# Fitting a nanobody to a mixed β-strand surface

Exposed β-strands pose an awkward chemical problem: greasy side chains lie beside charged ones, and a binder must cover the former without stripping the latter of water and leaving them unpaired. The target here was such a surface, with an adjoining loop, on the UPF0212 protein ENP88_05795 from Archaeoglobi, possibly a single domain of it. All structures and outcomes were computed, and no affinity was measured.

Target sequence: MPDYIVAVQVGWIVKKVKSVEDAIRIAIAEAGKKLSPDLSFVRINVGTLDCPKCGSTFKSAFLVSKTALVGLVLEMKVFNAQSKEHAERIAKREIGKRMPNIAIEVLDVKEI

Starting nanobody: EVQLVESGGGLVQAGGSLRLSCVASGIGKILLSMAWYRQPPGNERDWVATITHRGTNYADSVKGRFTVSRDNAKNTLYLQMNSLEPEDTATYYCWDSIKKIWGQGTLVTVSS

Here is the predicted structure of the unmutated complex.
Amino acid sequence: MPDYIVAVQVGWIVKKVKSVEDAIRIAIAEAGKKLSPDLSFVRINVGTLDCPKCGSTFKSAFLVSKTALVGLVLEMKVFNAQSKEHAERIAKREIGKRMPNIAIEVLDVKEI
Amino acid sequence: EVQLVESGGGLVQAGGSLRLSCVASGIGKILLSMAWYRQPPGNERDWVATITHRGTNYADSVKGRFTVSRDNAKNTLYLQMNSLEPEDTATYYCWDSIKKIWGQGTLVTVSS
């Protein structure tokens, strides 16, 4: 059975922050803690929240009244899955277990 | 890590066409939010086109003439350039907005 890499996006809320830079750093750290220890191999990247019509700017976070929404992209390797669809279900289930009440959007799945 | 390499640039007469490629290499690569930029001689780097899982967008100066696409199985981003004009002369760069990586660039020269 082949291995897959599944990329998902989550929107991470960070409260009581004064800057986008701090919000991003905190979001990465908090997401990492939620994935530890069993999913420590999942790679966390900063995603994009901009609409394509807004041109070249890729914003990874929005800050309003000391609360930020940070876009994170999680890349998870899924070993020995039966199909792309099976790999997606595994990734959503395992990440969802560690991140309750957070919507998870699958961005792509690639056989490796 | 991930590396981006552009190719397909060259000398072309006005009205002609070129297709640029940007190949992503490295372990665990997956193309998600990608863009093309260009830098005319002696000028700043300008946004050309963006492709994400949500769609594509283009700078007004290239809309209708350029098409961005990707082949995730080949880890390749494309820019199809039609009806080329001398003002399209520039070094073209691909950009991965999630991993924050630039390619090395490929030169396009459009002669009258």

Numbering runs sequentially along each chain, not by an antibody scheme. Each variant was made from, and compared with, the best design so far, called the template. Changes always refer to the binder.

## The three CDRs along the strands

In H53F+S97Y, the binder lost His53, which hydrogen-bonded to target Glu105 and lay against Leu107, and Ser97, which rested on target Phe58. The variant ranked lower. It could not be placed reliably on the target; crowding by the much larger Tyr97 was one possible cause, though the changes were not separated.

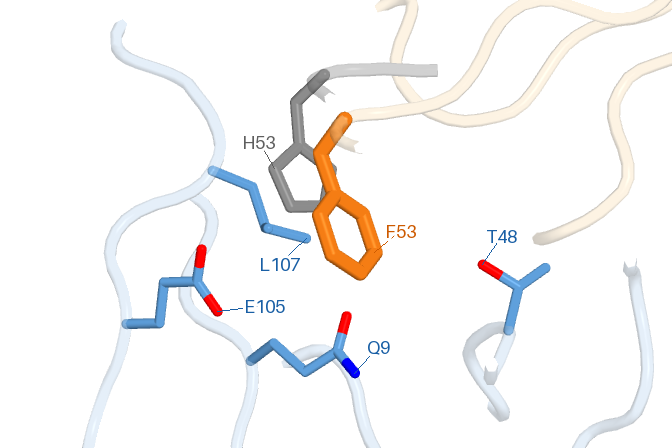
H53F near target Glu105 and Leu107, with the old side chain gray, the new one orange and target residues blue. The close-ups each come from a single predicted structure, whose polar contacts are dashed; the description keeps to bonds found in a majority of the models.

W95Y+K99D altered CDR3, where Trp95 contacted target Phe58 and Lys99 formed a salt bridge with Glu75 while lying close to Arg43. The pair was predicted to be damaging, and the binding mode became uncertain. Asp99 could have repelled Glu75, although the smaller ring at 95 may also have mattered.

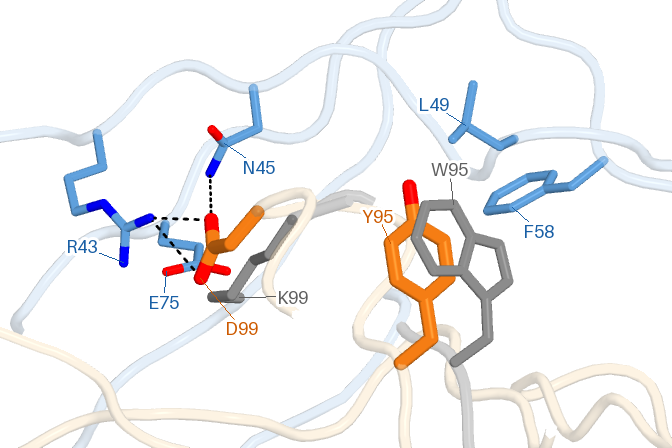
W95Y+K99D with target Arg43, Phe58 and Glu75.

G28M+N57Q replaced Gly28, which grazed target Ile5 and Glu75, and Asn57, which hydrogen-bonded to the backbone of target Pro52. This was a poorer predicted binder. Without a dependable model of the complex, neither change could be blamed.

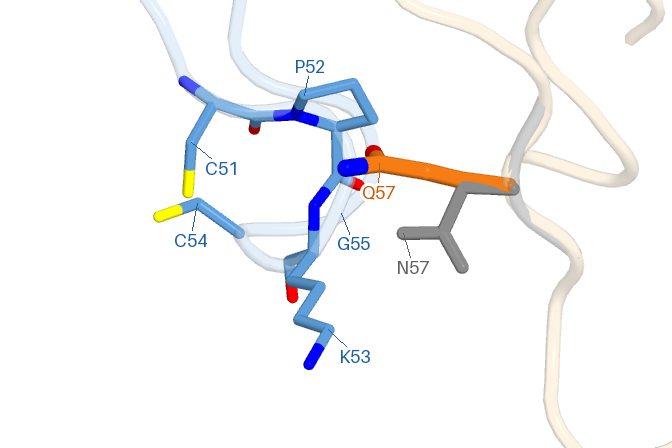
N57Q laid onto the template's pose, near target Pro52 and Lys53.

## CDR1 and the center of the site

G28Y+S33D changed the same glycine together with Ser33, a hydrogen-bond partner of target Thr48. The modelled interaction got stronger, and the variant became the template. Asp33 kept that bond, while Tyr28 found no consistent partner. Elsewhere, the binder's Lys29 backbone bonded to target Lys110, Ile30 reached Val109, and Arg70 paired with Asp108. Its Glu1 left target Arg43, and Ala35 and Trp95 left Phe58. The gain may have come from this reseating.

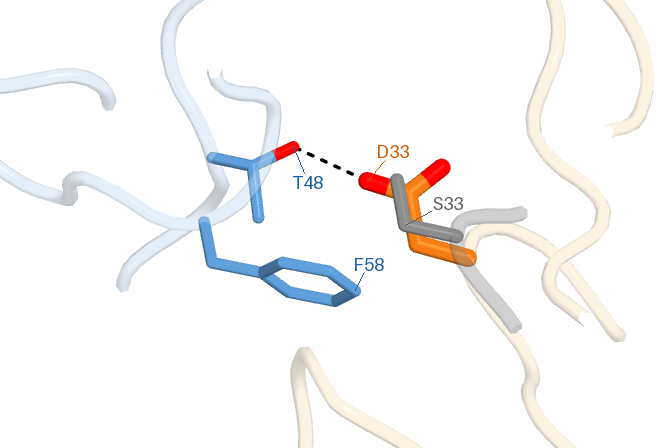
S33D beside target Thr48 and Phe58.

Next, D33Q exchanged the aspartate bonded to target Thr48 for a longer, neutral amide. The change was predicted to be tolerated, with no clear gain, so Asp33 stayed. Gln33 bonded to target Gln9 and to both the side chain and backbone of Thr48, and binder Ala35 regained Phe58. Losing the new contacts with target Val109 and Asp108 perhaps offset these additions.

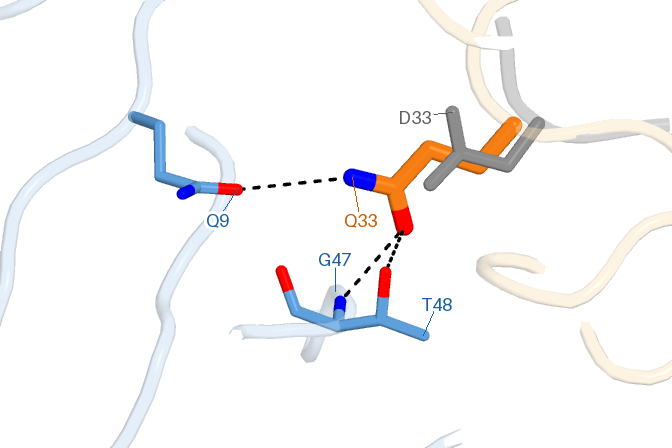
D33Q with target Gln9, Gly47 and Thr48.

Y28S+L32W replaced the unengaged Tyr28 along with Leu32, which nestled against target Ala7 and Leu107. The combination was computed to be unfavorable and gave no trustworthy arrangement of the chains. Tryptophan may have been too bulky there, but removing the tyrosine could also have contributed.

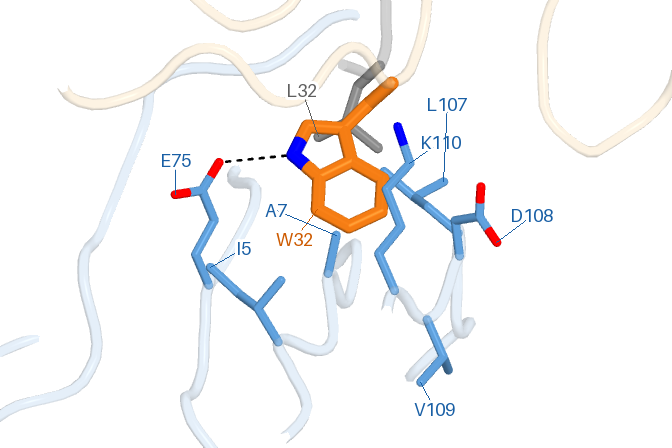
L32W among target Ile5, Ala7 and Leu107.

N57Y+S97A changed Asn57, by now without a stable target contact, and Ser97, still against target Phe58. The variant ranked higher, and both changes were kept. Tyr57 lay against target Pro52, and Ala97 preserved the Phe58 contact. Aromatic rings pack well on proline, a plausible but unisolated source of the gain.

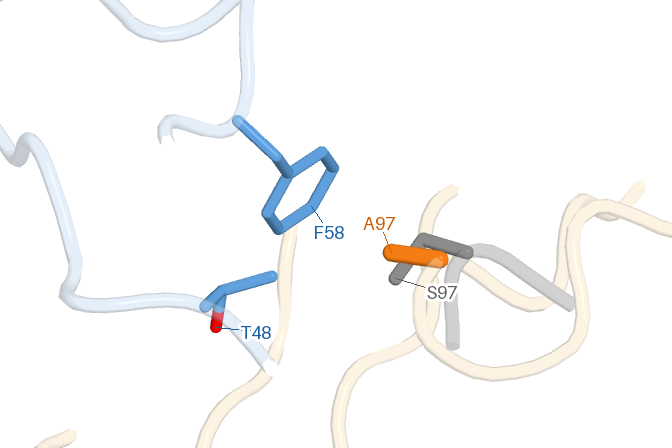
S97A near target Thr48 and Phe58.

K29T shortened a residue whose backbone hydrogen-bonded to target Lys110. This was predicted to be advantageous and entered the template. The bond survived, as it needed no particular side chain, and binder Ile30 gained contact with target Glu75. A β-branched threonine may have steadied the loop, or removed a positive charge near Lys110.

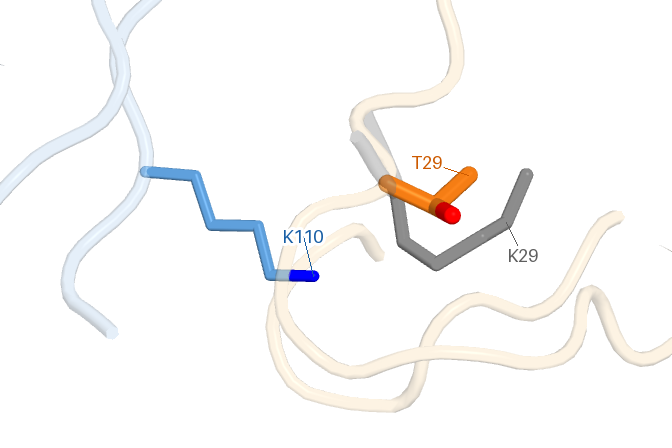
K29T next to target Lys110.

## CDR3 and the edges of the site

K99G deleted the side chain that paired with target Glu75. The modelled interaction got weaker. Gly99 made no lasting contact, and binder Trp47 lost target Ser56. This single change suggested that the salt bridge mattered, although glycine may also have loosened CDR3.

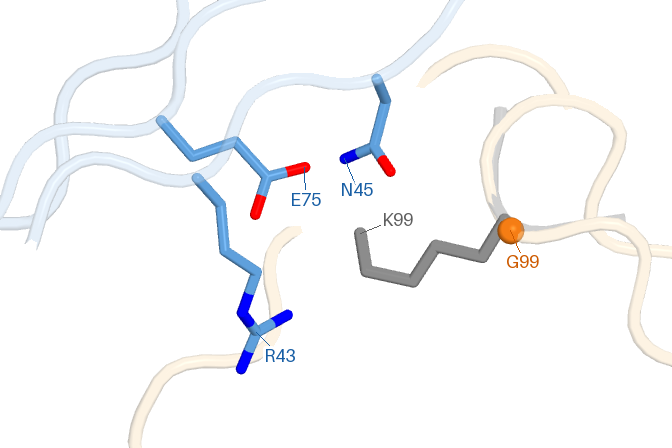
K99G with target Arg43, Asn45 and Glu75.

Y28Q+Y57I removed two rings: Tyr28, which had now settled against target Ile5, Lys77 and Ile112, and Tyr57, on Pro52. The result was a poorer predicted binder. Both replacements only brushed the target, suggesting that a broad ring covered one or both patches better.

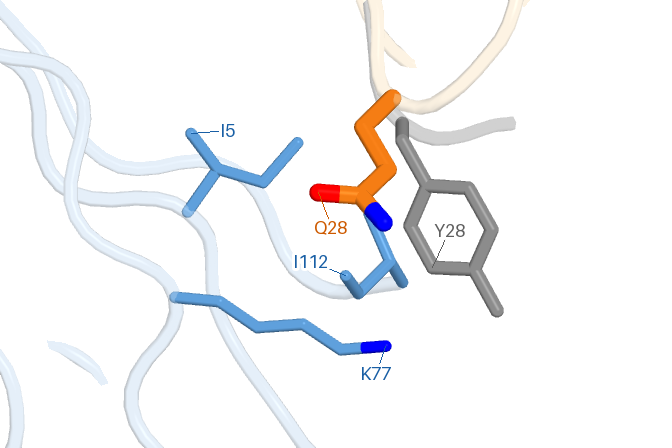
Y28Q near target Ile5, Lys77 and Ile112.

I98F enlarged Ile98, which sat against target Asn45 and Gly47. The variant ranked far lower. Phe98 left Asn45 and touched Gly47, Thr48, Val73 and Leu107, while binder Tyr28 gained a hydrogen bond to target Lys77. These contacts did not explain the large loss; the rigid ring may have fitted awkwardly despite reaching farther.

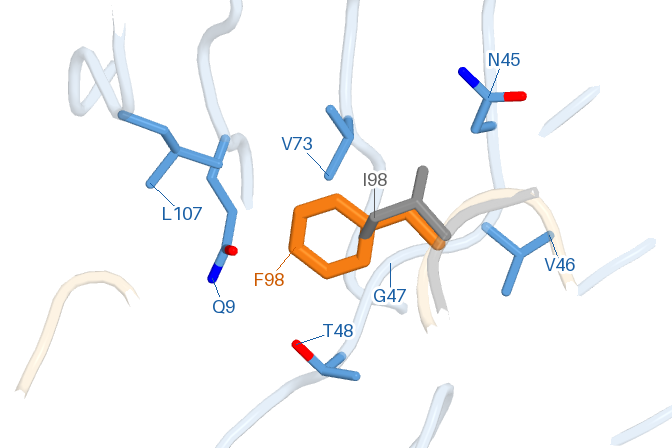
I98F among target Asn45, Gly47, Val73 and Leu107.

K100D reversed the charge of a residue that only skimmed target Val46. It was computed to be favorable and was carried forward. Asp100 had no persistent partner, but binder Arg54 gained a salt bridge to target Asp50 and a bond to the Thr48 backbone, and Trp95 met Thr57. The binder's Leu32, Trp47 and Thr50 lost target Leu107, Ser56 and Phe58, respectively. The benefit therefore seemed indirect.

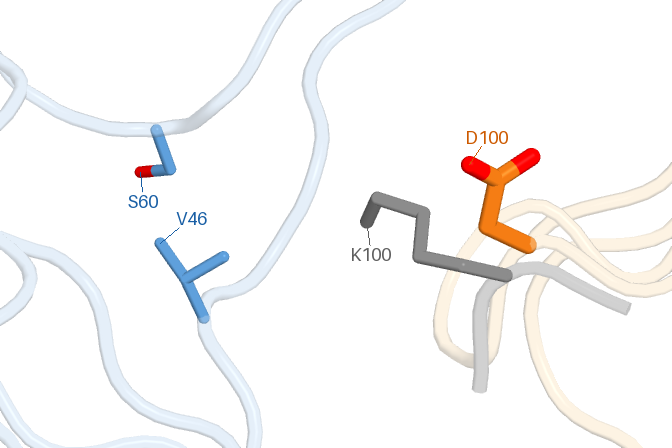
K100D near target Val46 and Ser60.

Y28S, now made alone, removed a tyrosine that hydrogen-bonded to target Lys77 and leaned on it and Ile112. The modelled interaction got weaker. Ser28 offered only a backbone bond to target Arg43, which apparently could not replace the tyrosine's contacts.

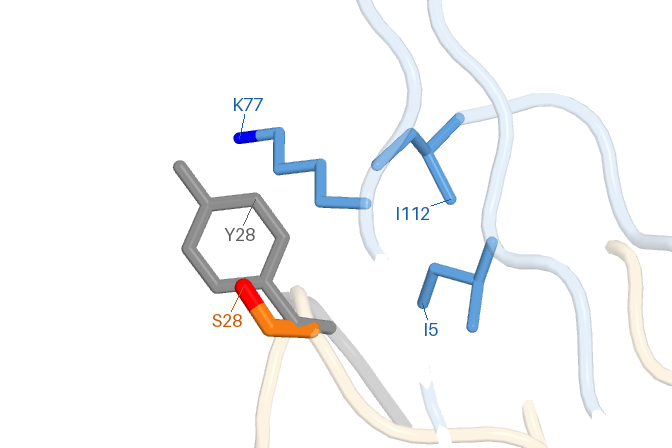
Y28S with target Ile5, Lys77 and Ile112.

## CDR2 and the neighboring strand contacts

T52H+H53W enlarged Thr52, in marginal contact with target Asp50, and His53, resting on Leu107. The variant was a better predicted binder and became the template. His52 bonded to the backbone of target Thr48, and Trp53 stayed on Leu107. Binder Arg54 gave up its links to Thr48 and Asp50, while Thr50 and Tyr57 closed against target Asp50. Either the new bond or broader cover of the leucine could have helped.

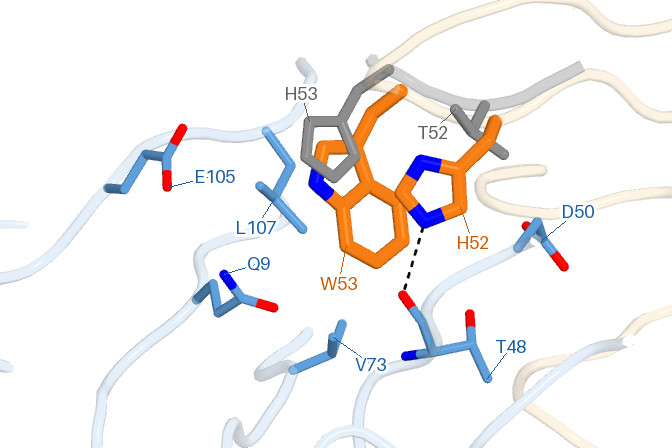
T52H+H53W with target Thr48, Asp50 and Leu107.

I98D put a charge in place of the isoleucine lying on target Asn45, Gly47 and Thr48. It was predicted to be damaging. Asp98 bonded to Thr48, and binder Arg54 to target Gln9, but the packing disappeared. Those bonds probably did not repay the lost packing and the cost of desolvating a carboxylate.

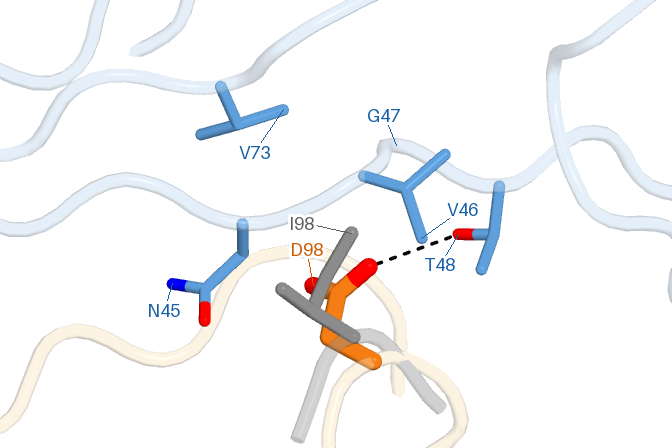
I98D beside target Asn45, Gly47 and Thr48.

Y58F took the hydroxyl from binder Tyr58, which scarcely reached target Pro52. The variant ranked about the same and was not adopted. The phenylalanine remained equally peripheral, so the hydroxyl seemed to contribute little.

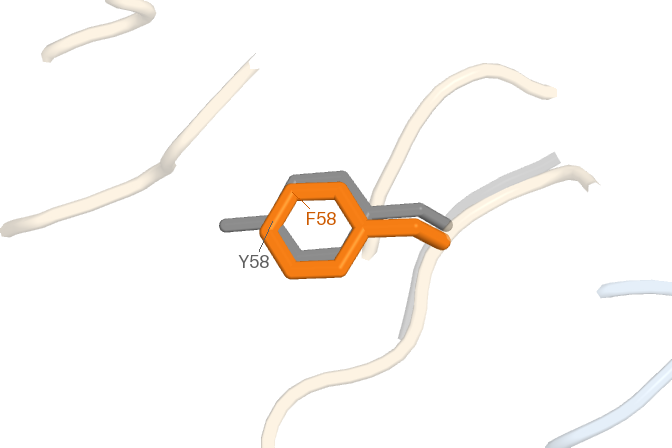
Y58F, with no target residue close enough to be drawn.

Y57D+K99T replaced Tyr57, against target Asp50 and Pro52, and Lys99, paired with Glu75. The modelled interaction got much weaker, and no convincing complex emerged. Possible repulsion between binder Asp57 and target Asp50 coincided with loss of the salt-bridging lysine, so their shares were unknown.

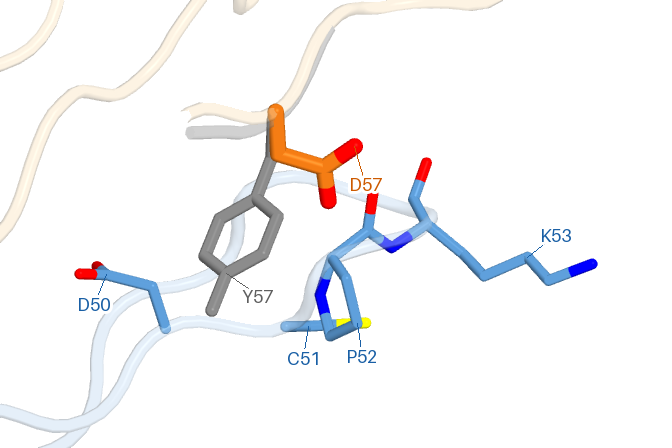
Y57D laid onto the template's pose, near target Asp50 and Pro52.

D33V+K99I put hydrophobic residues in place of Asp33, bonded to target Thr48 despite the like charge of nearby Asp50, and Lys99, the partner of Glu75. The variant was a far poorer predicted binder, with no well-defined placement. Neither new side chain could hydrogen-bond, which may have left polar target groups unsatisfied.

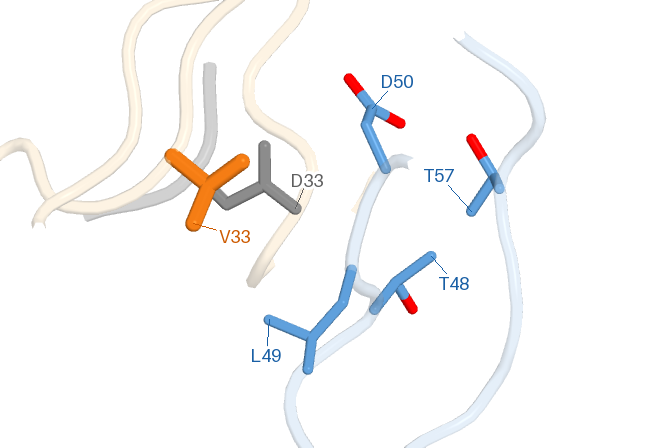
D33V near target Thr48 and Asp50.

## The whole interface

The best design was the template reached with T52H+H53W. It carried G28Y+K29T+S33D+T52H+H53W+N57Y+S97A+K100D, ranked far higher than the start and had a confidently predicted interface.

Final nanobody: EVQLVESGGGLVQAGGSLRLSCVASGIYTILLDMAWYRQPPGNERDWVATIHWRGTYYADSVKGRFTVSRDNAKNTLYLQMNSLEPEDTATYYCWDAIKDIWGQGTLVTVSS

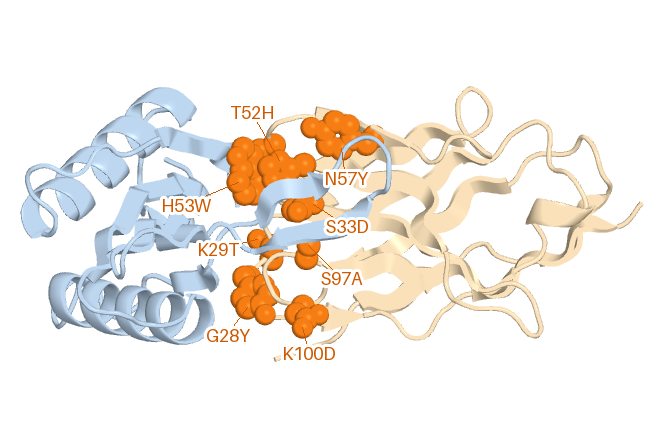
The final complex, target pale blue and binder pale orange, with side chains that differ from the start as orange spheres.

The predictions favored hydrophobic cover of the strands, with binder Ile30 around target Ile5 and Val109, Leu32 on Ala7, and Trp53 on Leu107. Binder position 98, over target Asn45, Gly47 and Thr48, preferred isoleucine to a ring or an acid. Tyrosine was favored at 57, against target Pro52, and at 28, although the latter was not among the final model's firm contacts.

Polar partners completed the site. Binder Lys99 paired with target Glu75, and Arg54 with Glu105. Target Thr48 bonded to His52 and to position 33, where aspartate and glutamine served about equally. The binder's Thr29 backbone and framework Asn72 and Asn75 held target Lys110. Threonine at 29 and aspartate at 100 were favored over lysine, probably indirectly.

The predictions argued most consistently against replacing Lys99, since every variant lacking it ranked lower. Bulky residues at 32 and 97 and an acid at 57 were also suspect, though each was tested only alongside another change.